# A nanobody against a bacterial SnoaL-like protein

The starting design is a 119-residue nanobody that sits against a bacterial SnoaL-like domain-containing protein, mainly through its CDR3 loop.

Target sequence: MDLDILTQPAVRLAIEALQHGDHAGWMAQFSADATLTDDGLPANFHKFSEHAMGHERFTSIDRVENHGLDVYGGFHSDRWGDFNTYFKFQLDVNGKIRQLDIGQDS

Starting nanobody: EVQLVESGGGLVQAGGSLRLSCAASGFTVSSYIMGWYRQAPGKQRVVVASINRGGIIPYANSVKGRFTISRDNAKNTVYLQMNSLKPEDTAVYYCARLLNSFLADVDSWGQGTQVTVSS

Numbering runs sequentially along each chain and follows no antibody scheme. In CDR3, Phe102 lies among hydrophobic target residues, Ser101 hydrogen-bonds to target Asp39, Leu103 leans on the helix carrying target Lys47 and Phe48, and Asp105 forms a salt bridge with that lysine. Nearby, binder Val47 and Ser50 rest against target Trp80, and binder Pro58 meets target Gln104.

All structures and outcomes here are computed predictions, untested by experiment. Each step makes one or more swaps in the template, the best nanobody so far.

## Around the target's helix and hydrophobic pocket

Problem 1. What follows from S50R together with D105R?

Solution. Predicted binding is reduced. Binder Ser50 touches target Trp80 and binder Asp105 pairs with target Lys47, but the variant has no reliable placement. An arginine facing that lysine may be repelled, though crowding at position 50 could also contribute.

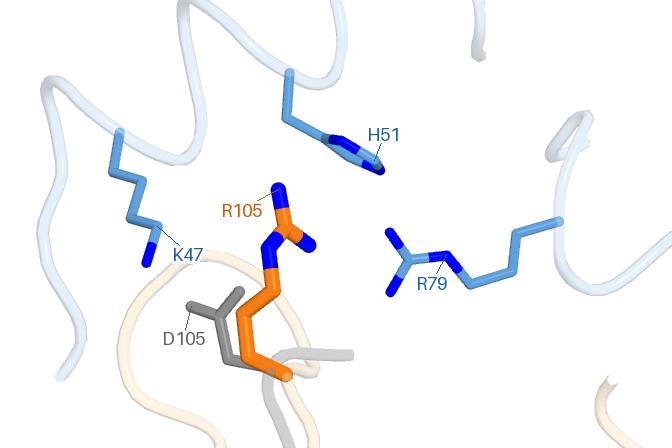
D105R, laid onto the earlier design's pose, with the old side chain gray, the new one orange, and target Lys47, His51 and Arg79 blue. In every panel, a dashed line is a polar contact in that particular model; the discussion ignores those that don't recur across predictions.

Problem 2. How does L103P fare?

Solution. The calculation disfavors it. Binder Leu103 contacts target Ala43, Lys47 and Phe48 and makes a backbone hydrogen bond to target Arg79. The new contacts are uncertain, but proline has less reach and constrains the backbone, so it could disturb either role.

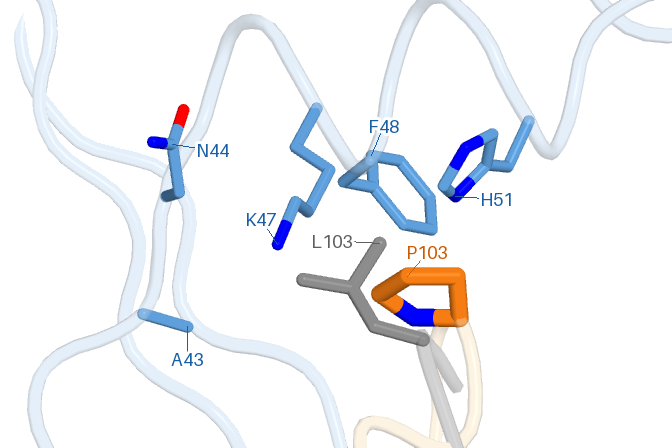
L103P beside target Ala43, Lys47 and Phe48.

Problem 3. What about L103N at the same position?

Solution. The predicted effect is negative, and no dependable binding geometry emerges. Asparagine is close to leucine in size, which suggests that its polar amide is a poor partner for the ring of target Phe48.

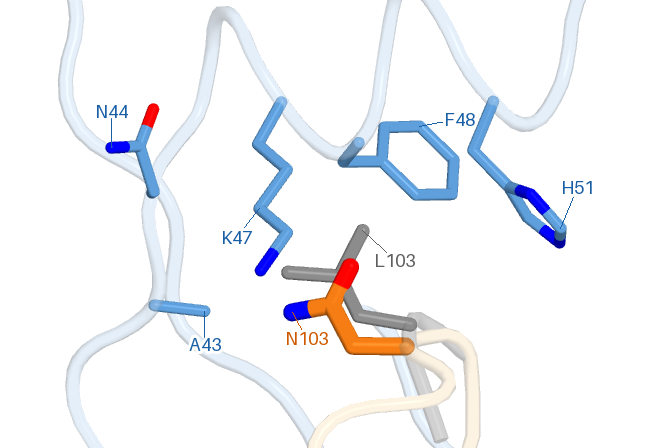
L103N with target Ala43, Lys47 and Phe48.

Problem 4. What does F102Y do?

Solution. It is predicted to be damaging. Binder Phe102 occupies a pocket lined by target Phe48, Phe75, Phe83, Phe87 and Ile102. The variant cannot be placed with confidence; plausibly the added hydroxyl lacks room or is costly to bury.

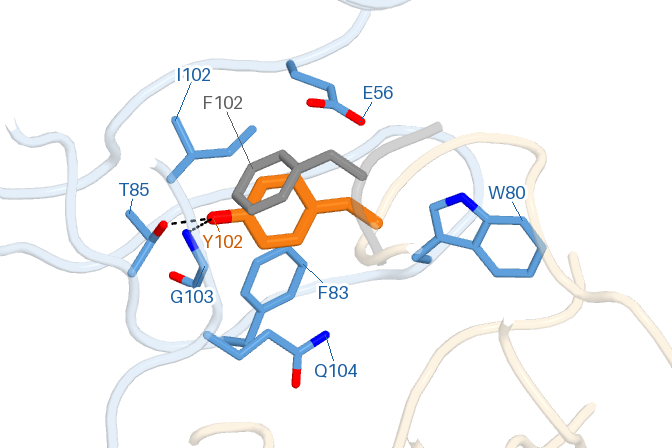
F102Y near target Trp80, Phe83 and Ile102.

Problem 5. How do R53K and L103Y fare together?

Solution. The pair reduces predicted binding. Arg53 in CDR2 only grazes target Asp39, whereas binder Leu103 lies against the helix. That makes the bulkier tyrosine the likelier cause, but the new arrangement is unresolved and neither swap is isolated.

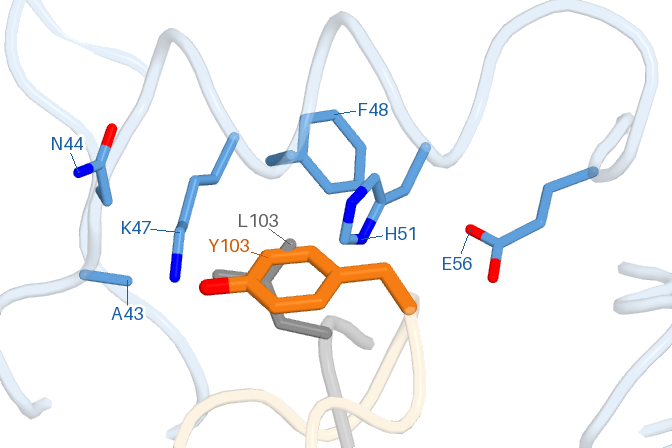
L103Y beside target Lys47, Phe48 and His51.

Problem 6. What is the effect of P58Y with F102K?

Solution. The predicted effect is negative, with no trustworthy pose to inspect. Lysine would bring a charge into the hydrophobic pocket that binder Phe102 fills, which is usually costly. Replacing the proline beside target Gln104 has an unknown share.

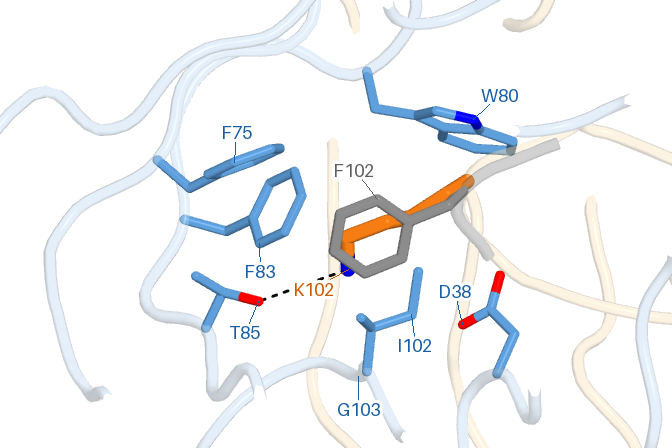
F102K among target Asp38, Phe75, Phe83 and Ile102.

## CDR2 and CDR3 beside target Trp80

Problem 7. What happens with P58L and S101T?

Solution. Predicted binding is greatly improved, and both swaps enter the template. In CDR2, Pro58 meets only target Gln104, while Leu58 also reaches target Trp80 and Phe83. Binder Thr101 keeps serine's hydrogen bond to target Asp39 and its backbone bonds to target Asp38 and Trp80. Leucine's cover of the aromatic rings is the visible gain, but branched threonine may also steady the loop, so neither earns sole credit.

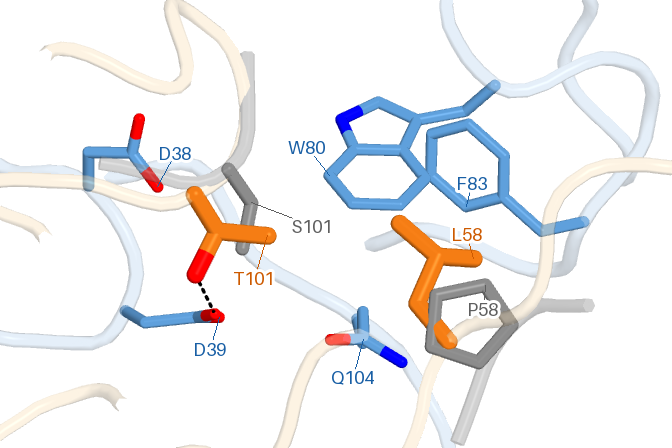
P58L and S101T with target Asp38, Asp39, Trp80, Phe83 and Gln104.

Problem 8. How does this template respond to T101S and L103Y?

Solution. The combination is disfavored by the calculation. Binder Ser101 hydrogen-bonds to target Asp38 and Gln104 in place of Asp39, which gains a backbone bond from binder Arg53. Binder Tyr103 still touches target Lys47 and His51, but loses leucine's contact with target Phe48 and its backbone bond to target Arg79. Either swap could account for the decline.

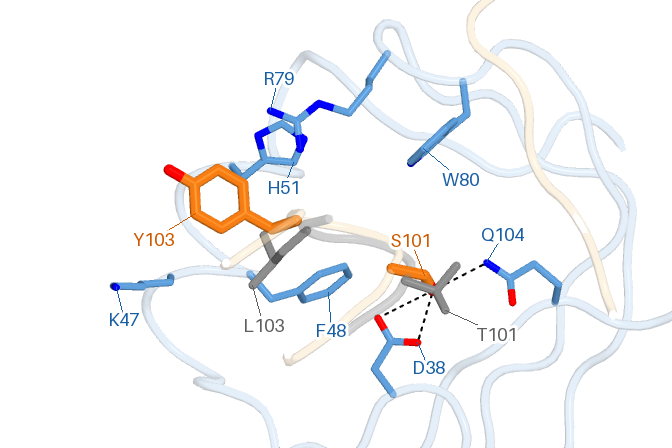
T101S and L103Y with target Asp38, Lys47, Phe48, His51 and Gln104.

Problem 9. What comes of S50T with F102P?

Solution. Predicted binding is sharply reduced, and the variant finds no convincing placement. Besides filling the pocket, binder Phe102 makes backbone hydrogen bonds to target Asp38 and Arg79. Proline lacks both the aromatic ring and the backbone NH, so it probably matters more than the extra methyl beside target Trp80.

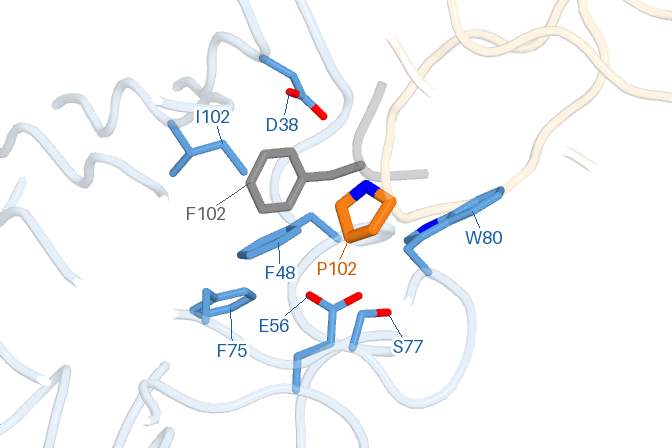
F102P near target Asp38, Phe48, Phe75 and Trp80.

## The salt bridge and the pocket

Problem 10. How do I57T and D105E change the prediction?

Solution. The predicted effect is positive, and both are carried forward. Binder Glu105 retains the salt bridge to target Lys47 and now also lies against that residue, plausibly thanks to its extra methylene. Binder position 57 only brushes target Gln104 before and after, while neighboring Ile56 gains contact with target Ser106.

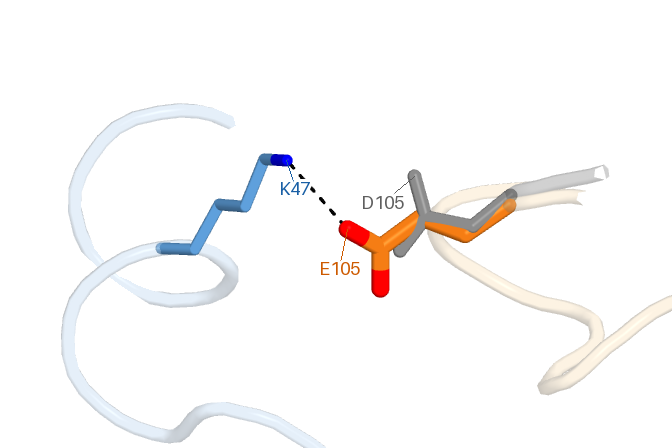
D105E with target Lys47.

Problem 11. What does F102L do?

Solution. It is predicted to be advantageous and joins the template. Binder Leu102 gives up target Phe48, Phe75 and Phe87, keeps target Asp38, Phe83, Ile102 and Gly103, and adds a backbone bond to target Trp80. Binder Asn100 gains a hydrogen bond to the backbone of target Pro42 and contact with target Ala43, although binder Ser50 and Ile56 lose contacts. A smaller side chain that remains hydrophobic, without proline's constraint, may let the loop seat better.

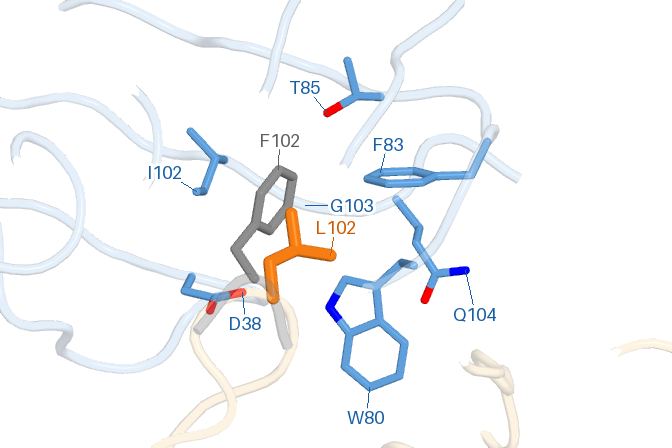
F102L among target Asp38, Trp80, Phe83 and Ile102.

## Along the target from Asp38 to Phe48

Problem 12. What follows from T57N and N100K?

Solution. The calculation strongly disfavors them, and the new contacts cannot be read reliably. Binder Thr57 hardly meets the target, whereas Asn100 fits against target Asp38 and Ala43 and bonds to target Pro42. Lysine may be too long for that spot, despite the acid nearby.

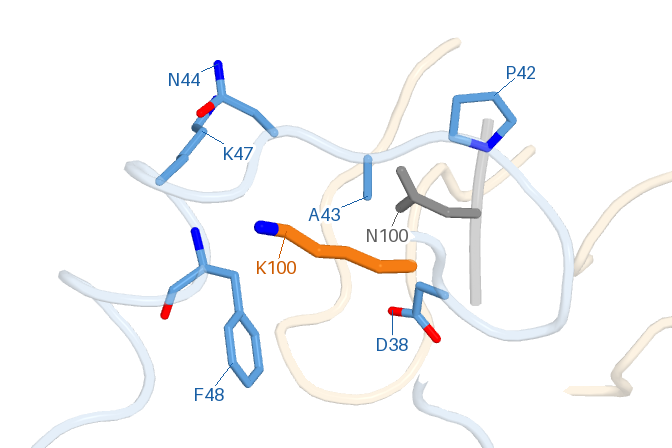
N100K beside target Asp38, Pro42 and Ala43.

Problem 13. How does E105P fare?

Solution. It is predicted to be severely damaging. Binder Glu105 pairs with target Lys47 and hydrogen-bonds to the backbone of target Asn44. The variant's pose is uncertain, but a proline side chain can supply neither interaction and may also bend CDR3.

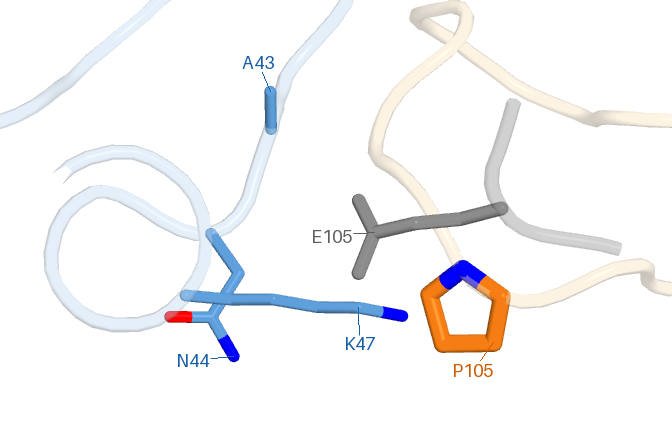
E105P, laid onto the earlier design's pose, with target Ala43, Asn44 and Lys47.

Problem 14. What is the effect of N100I with T101K?

Solution. The predicted effect is strongly negative. Binder Ile100 adds contact with target Phe48 but loses the hydrogen bond to target Pro42. Binder Lys101 replaces threonine's hydrogen bond to target Asp39 with a salt bridge and also bonds to target Gln104. Meanwhile, binder Leu102 loses its backbone bond to target Arg79, and framework Lys64 its bond to the backbone of target Trp80. The new interactions apparently cannot pay for a disturbed fit.

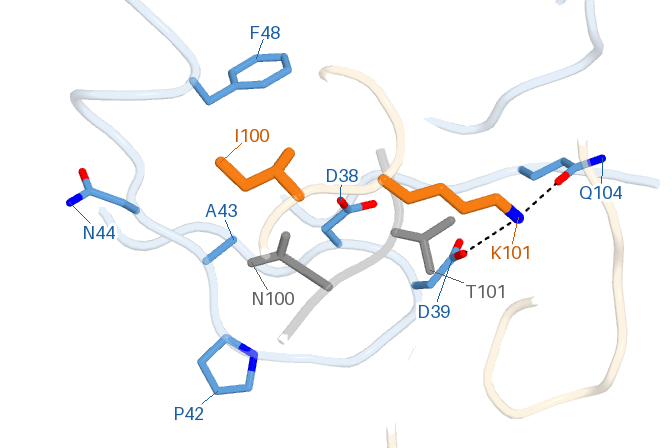
N100I and T101K with target Asp38, Asp39, Pro42, Phe48 and Gln104.

Problem 15. What happens with L58T and T101H?

Solution. Predicted binding is greatly reduced. Binder Thr58 keeps target Trp80, touches target Phe83 and hydrogen-bonds to target Gln104. Binder His101 lies against those same residues and leaves target Asp39, while binder Asn100 loses target Pro42 and Ala43. The large ring may draw CDR3 away from this target loop, though the swap at 58 could share the blame.

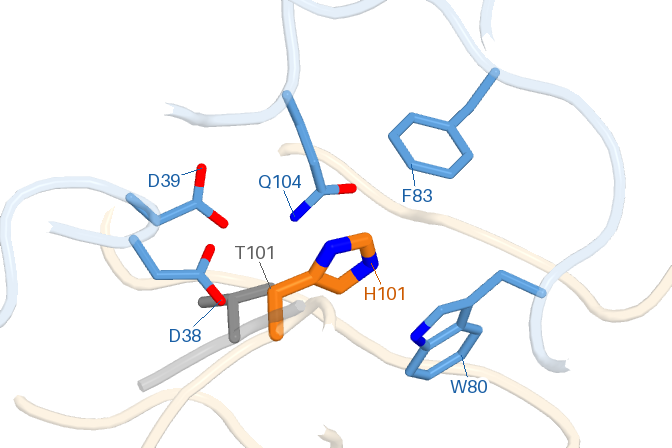
T101H near target Asp39, Trp80, Phe83 and Gln104.

Problem 16. What does L103S do?

Solution. It is heavily disfavored by the calculation. In this template, binder Leu103 nestles against target Leu36 and Phe48, with backbone bonds to target Asp38 and Arg79. Serine keeps only the bond to Arg79, and binder Asn100 loses its bond to target Pro42. Together with the proline, asparagine and tyrosine variants, this suggests a need for leucine's size and nonpolar shape.

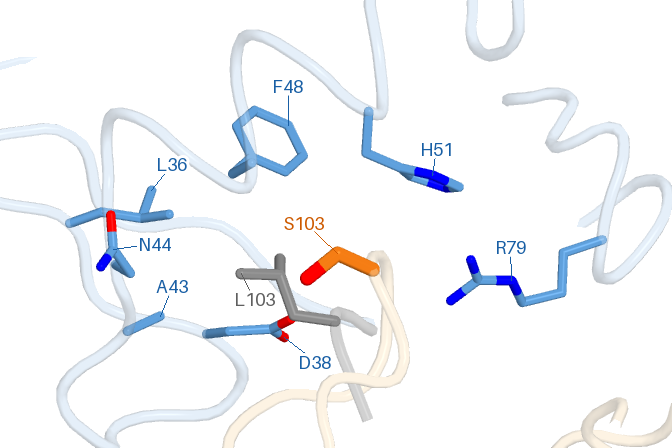
L103S with target Leu36, Asp38, Phe48 and Arg79.

## CDR2 and the neighboring CDR3 residues

Problem 17. What happens when T57I restores the starting residue?

Solution. Predicted binding is essentially unchanged, and the template keeps Thr57. Either side chain only skims target Gln104. By inference, the gain in step 10 comes mostly from D105E, although the template has since changed at position 102.

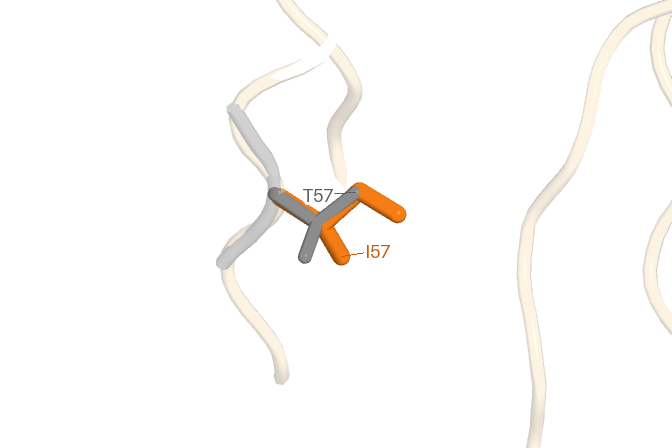
T57I, with no target residue close enough to be drawn.

Problem 18. And if T57I is combined with N100G?

Solution. This pair is predicted to be very damaging. Binder Ile57 stays marginal, while Gly100 loses target Pro42 and Ala43 and scarcely reaches target Asp38. Binder Asn52 also loses its hydrogen bond to target Asp39. Since T57I alone is tolerated, glycine is the likely cause, perhaps through both the missing amide and a looser loop.

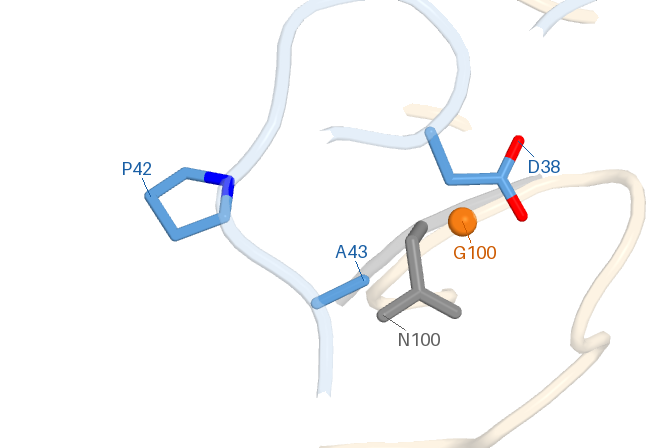
N100G beside target Asp38, Pro42 and Ala43.

Problem 19. How do N52D and L102F fare together?

Solution. They reduce predicted binding steeply. Asn52 in CDR2 hydrogen-bonds to target Asp39, whereas Asp52 sets a negative charge beside it. Binder Phe102 regains target Phe48 and Phe75, but binder Asn100 loses target Pro42 and Ala43, reversing a gain from step 11. Charge repulsion probably compounds the poorer seating of the loop.

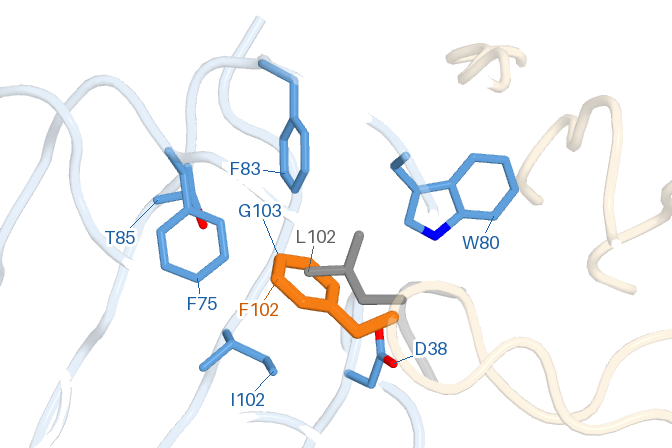
L102F among target Asp38, Phe75, Phe83 and Ile102.

## The whole interface

The best design is the template from step 11, carrying I57T, P58L, S101T, F102L and D105E. Its predicted binding is greatly improved over the start, and its interface is modelled with confidence.

Final nanobody: EVQLVESGGGLVQAGGSLRLSCAASGFTVSSYIMGWYRQAPGKQRVVVASINRGGITLYANSVKGRFTISRDNAKNTVYLQMNSLKPEDTAVYYCARLLNTLLAEVDSWGQGTQVTVSS

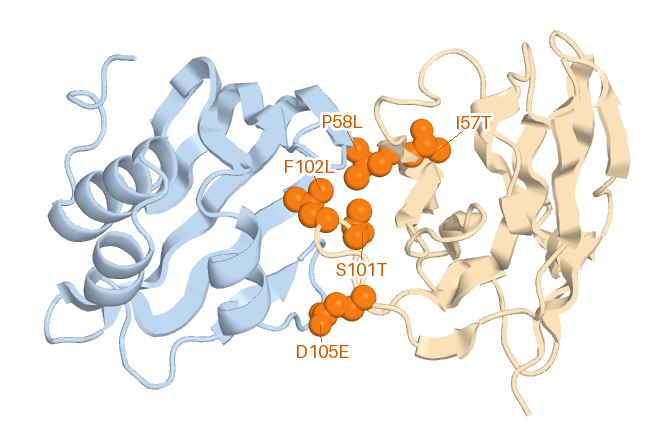
The final complex, with the target pale blue, the binder pale orange and the side chains that differ from the start as orange spheres.

The predictions favor a CDR3 whose backbone hydrogen-bonds to target Asp38, Arg79 and Trp80, with medium-sized hydrophobic side chains at binder positions 102 and 103. Leucine does best at both, facing target Phe83 and Ile102 from the first and target Leu36 and Phe48 from the second. Phenylalanine at 102 touches more of the pocket yet is less favored.

Around this core, the calculation prefers compact, neutral hydrogen-bonding residues: binder Asn100 toward the backbone of target Pro42, and binder Thr101 and Asn52 toward target Asp39. It also favors glutamate at binder 105 opposite target Lys47, and leucine at binder 58 over target Trp80. The preferences at 52, 58 and 101 rest on paired swaps and are less certain, while position 57 accepts threonine or isoleucine.

The predictions argue against proline at binder 102, 103 or 105, polar or charged replacements for the CDR3 leucines, glycine or larger side chains at 100, bulky residues at 101, and like charges facing target Asp39 or Lys47.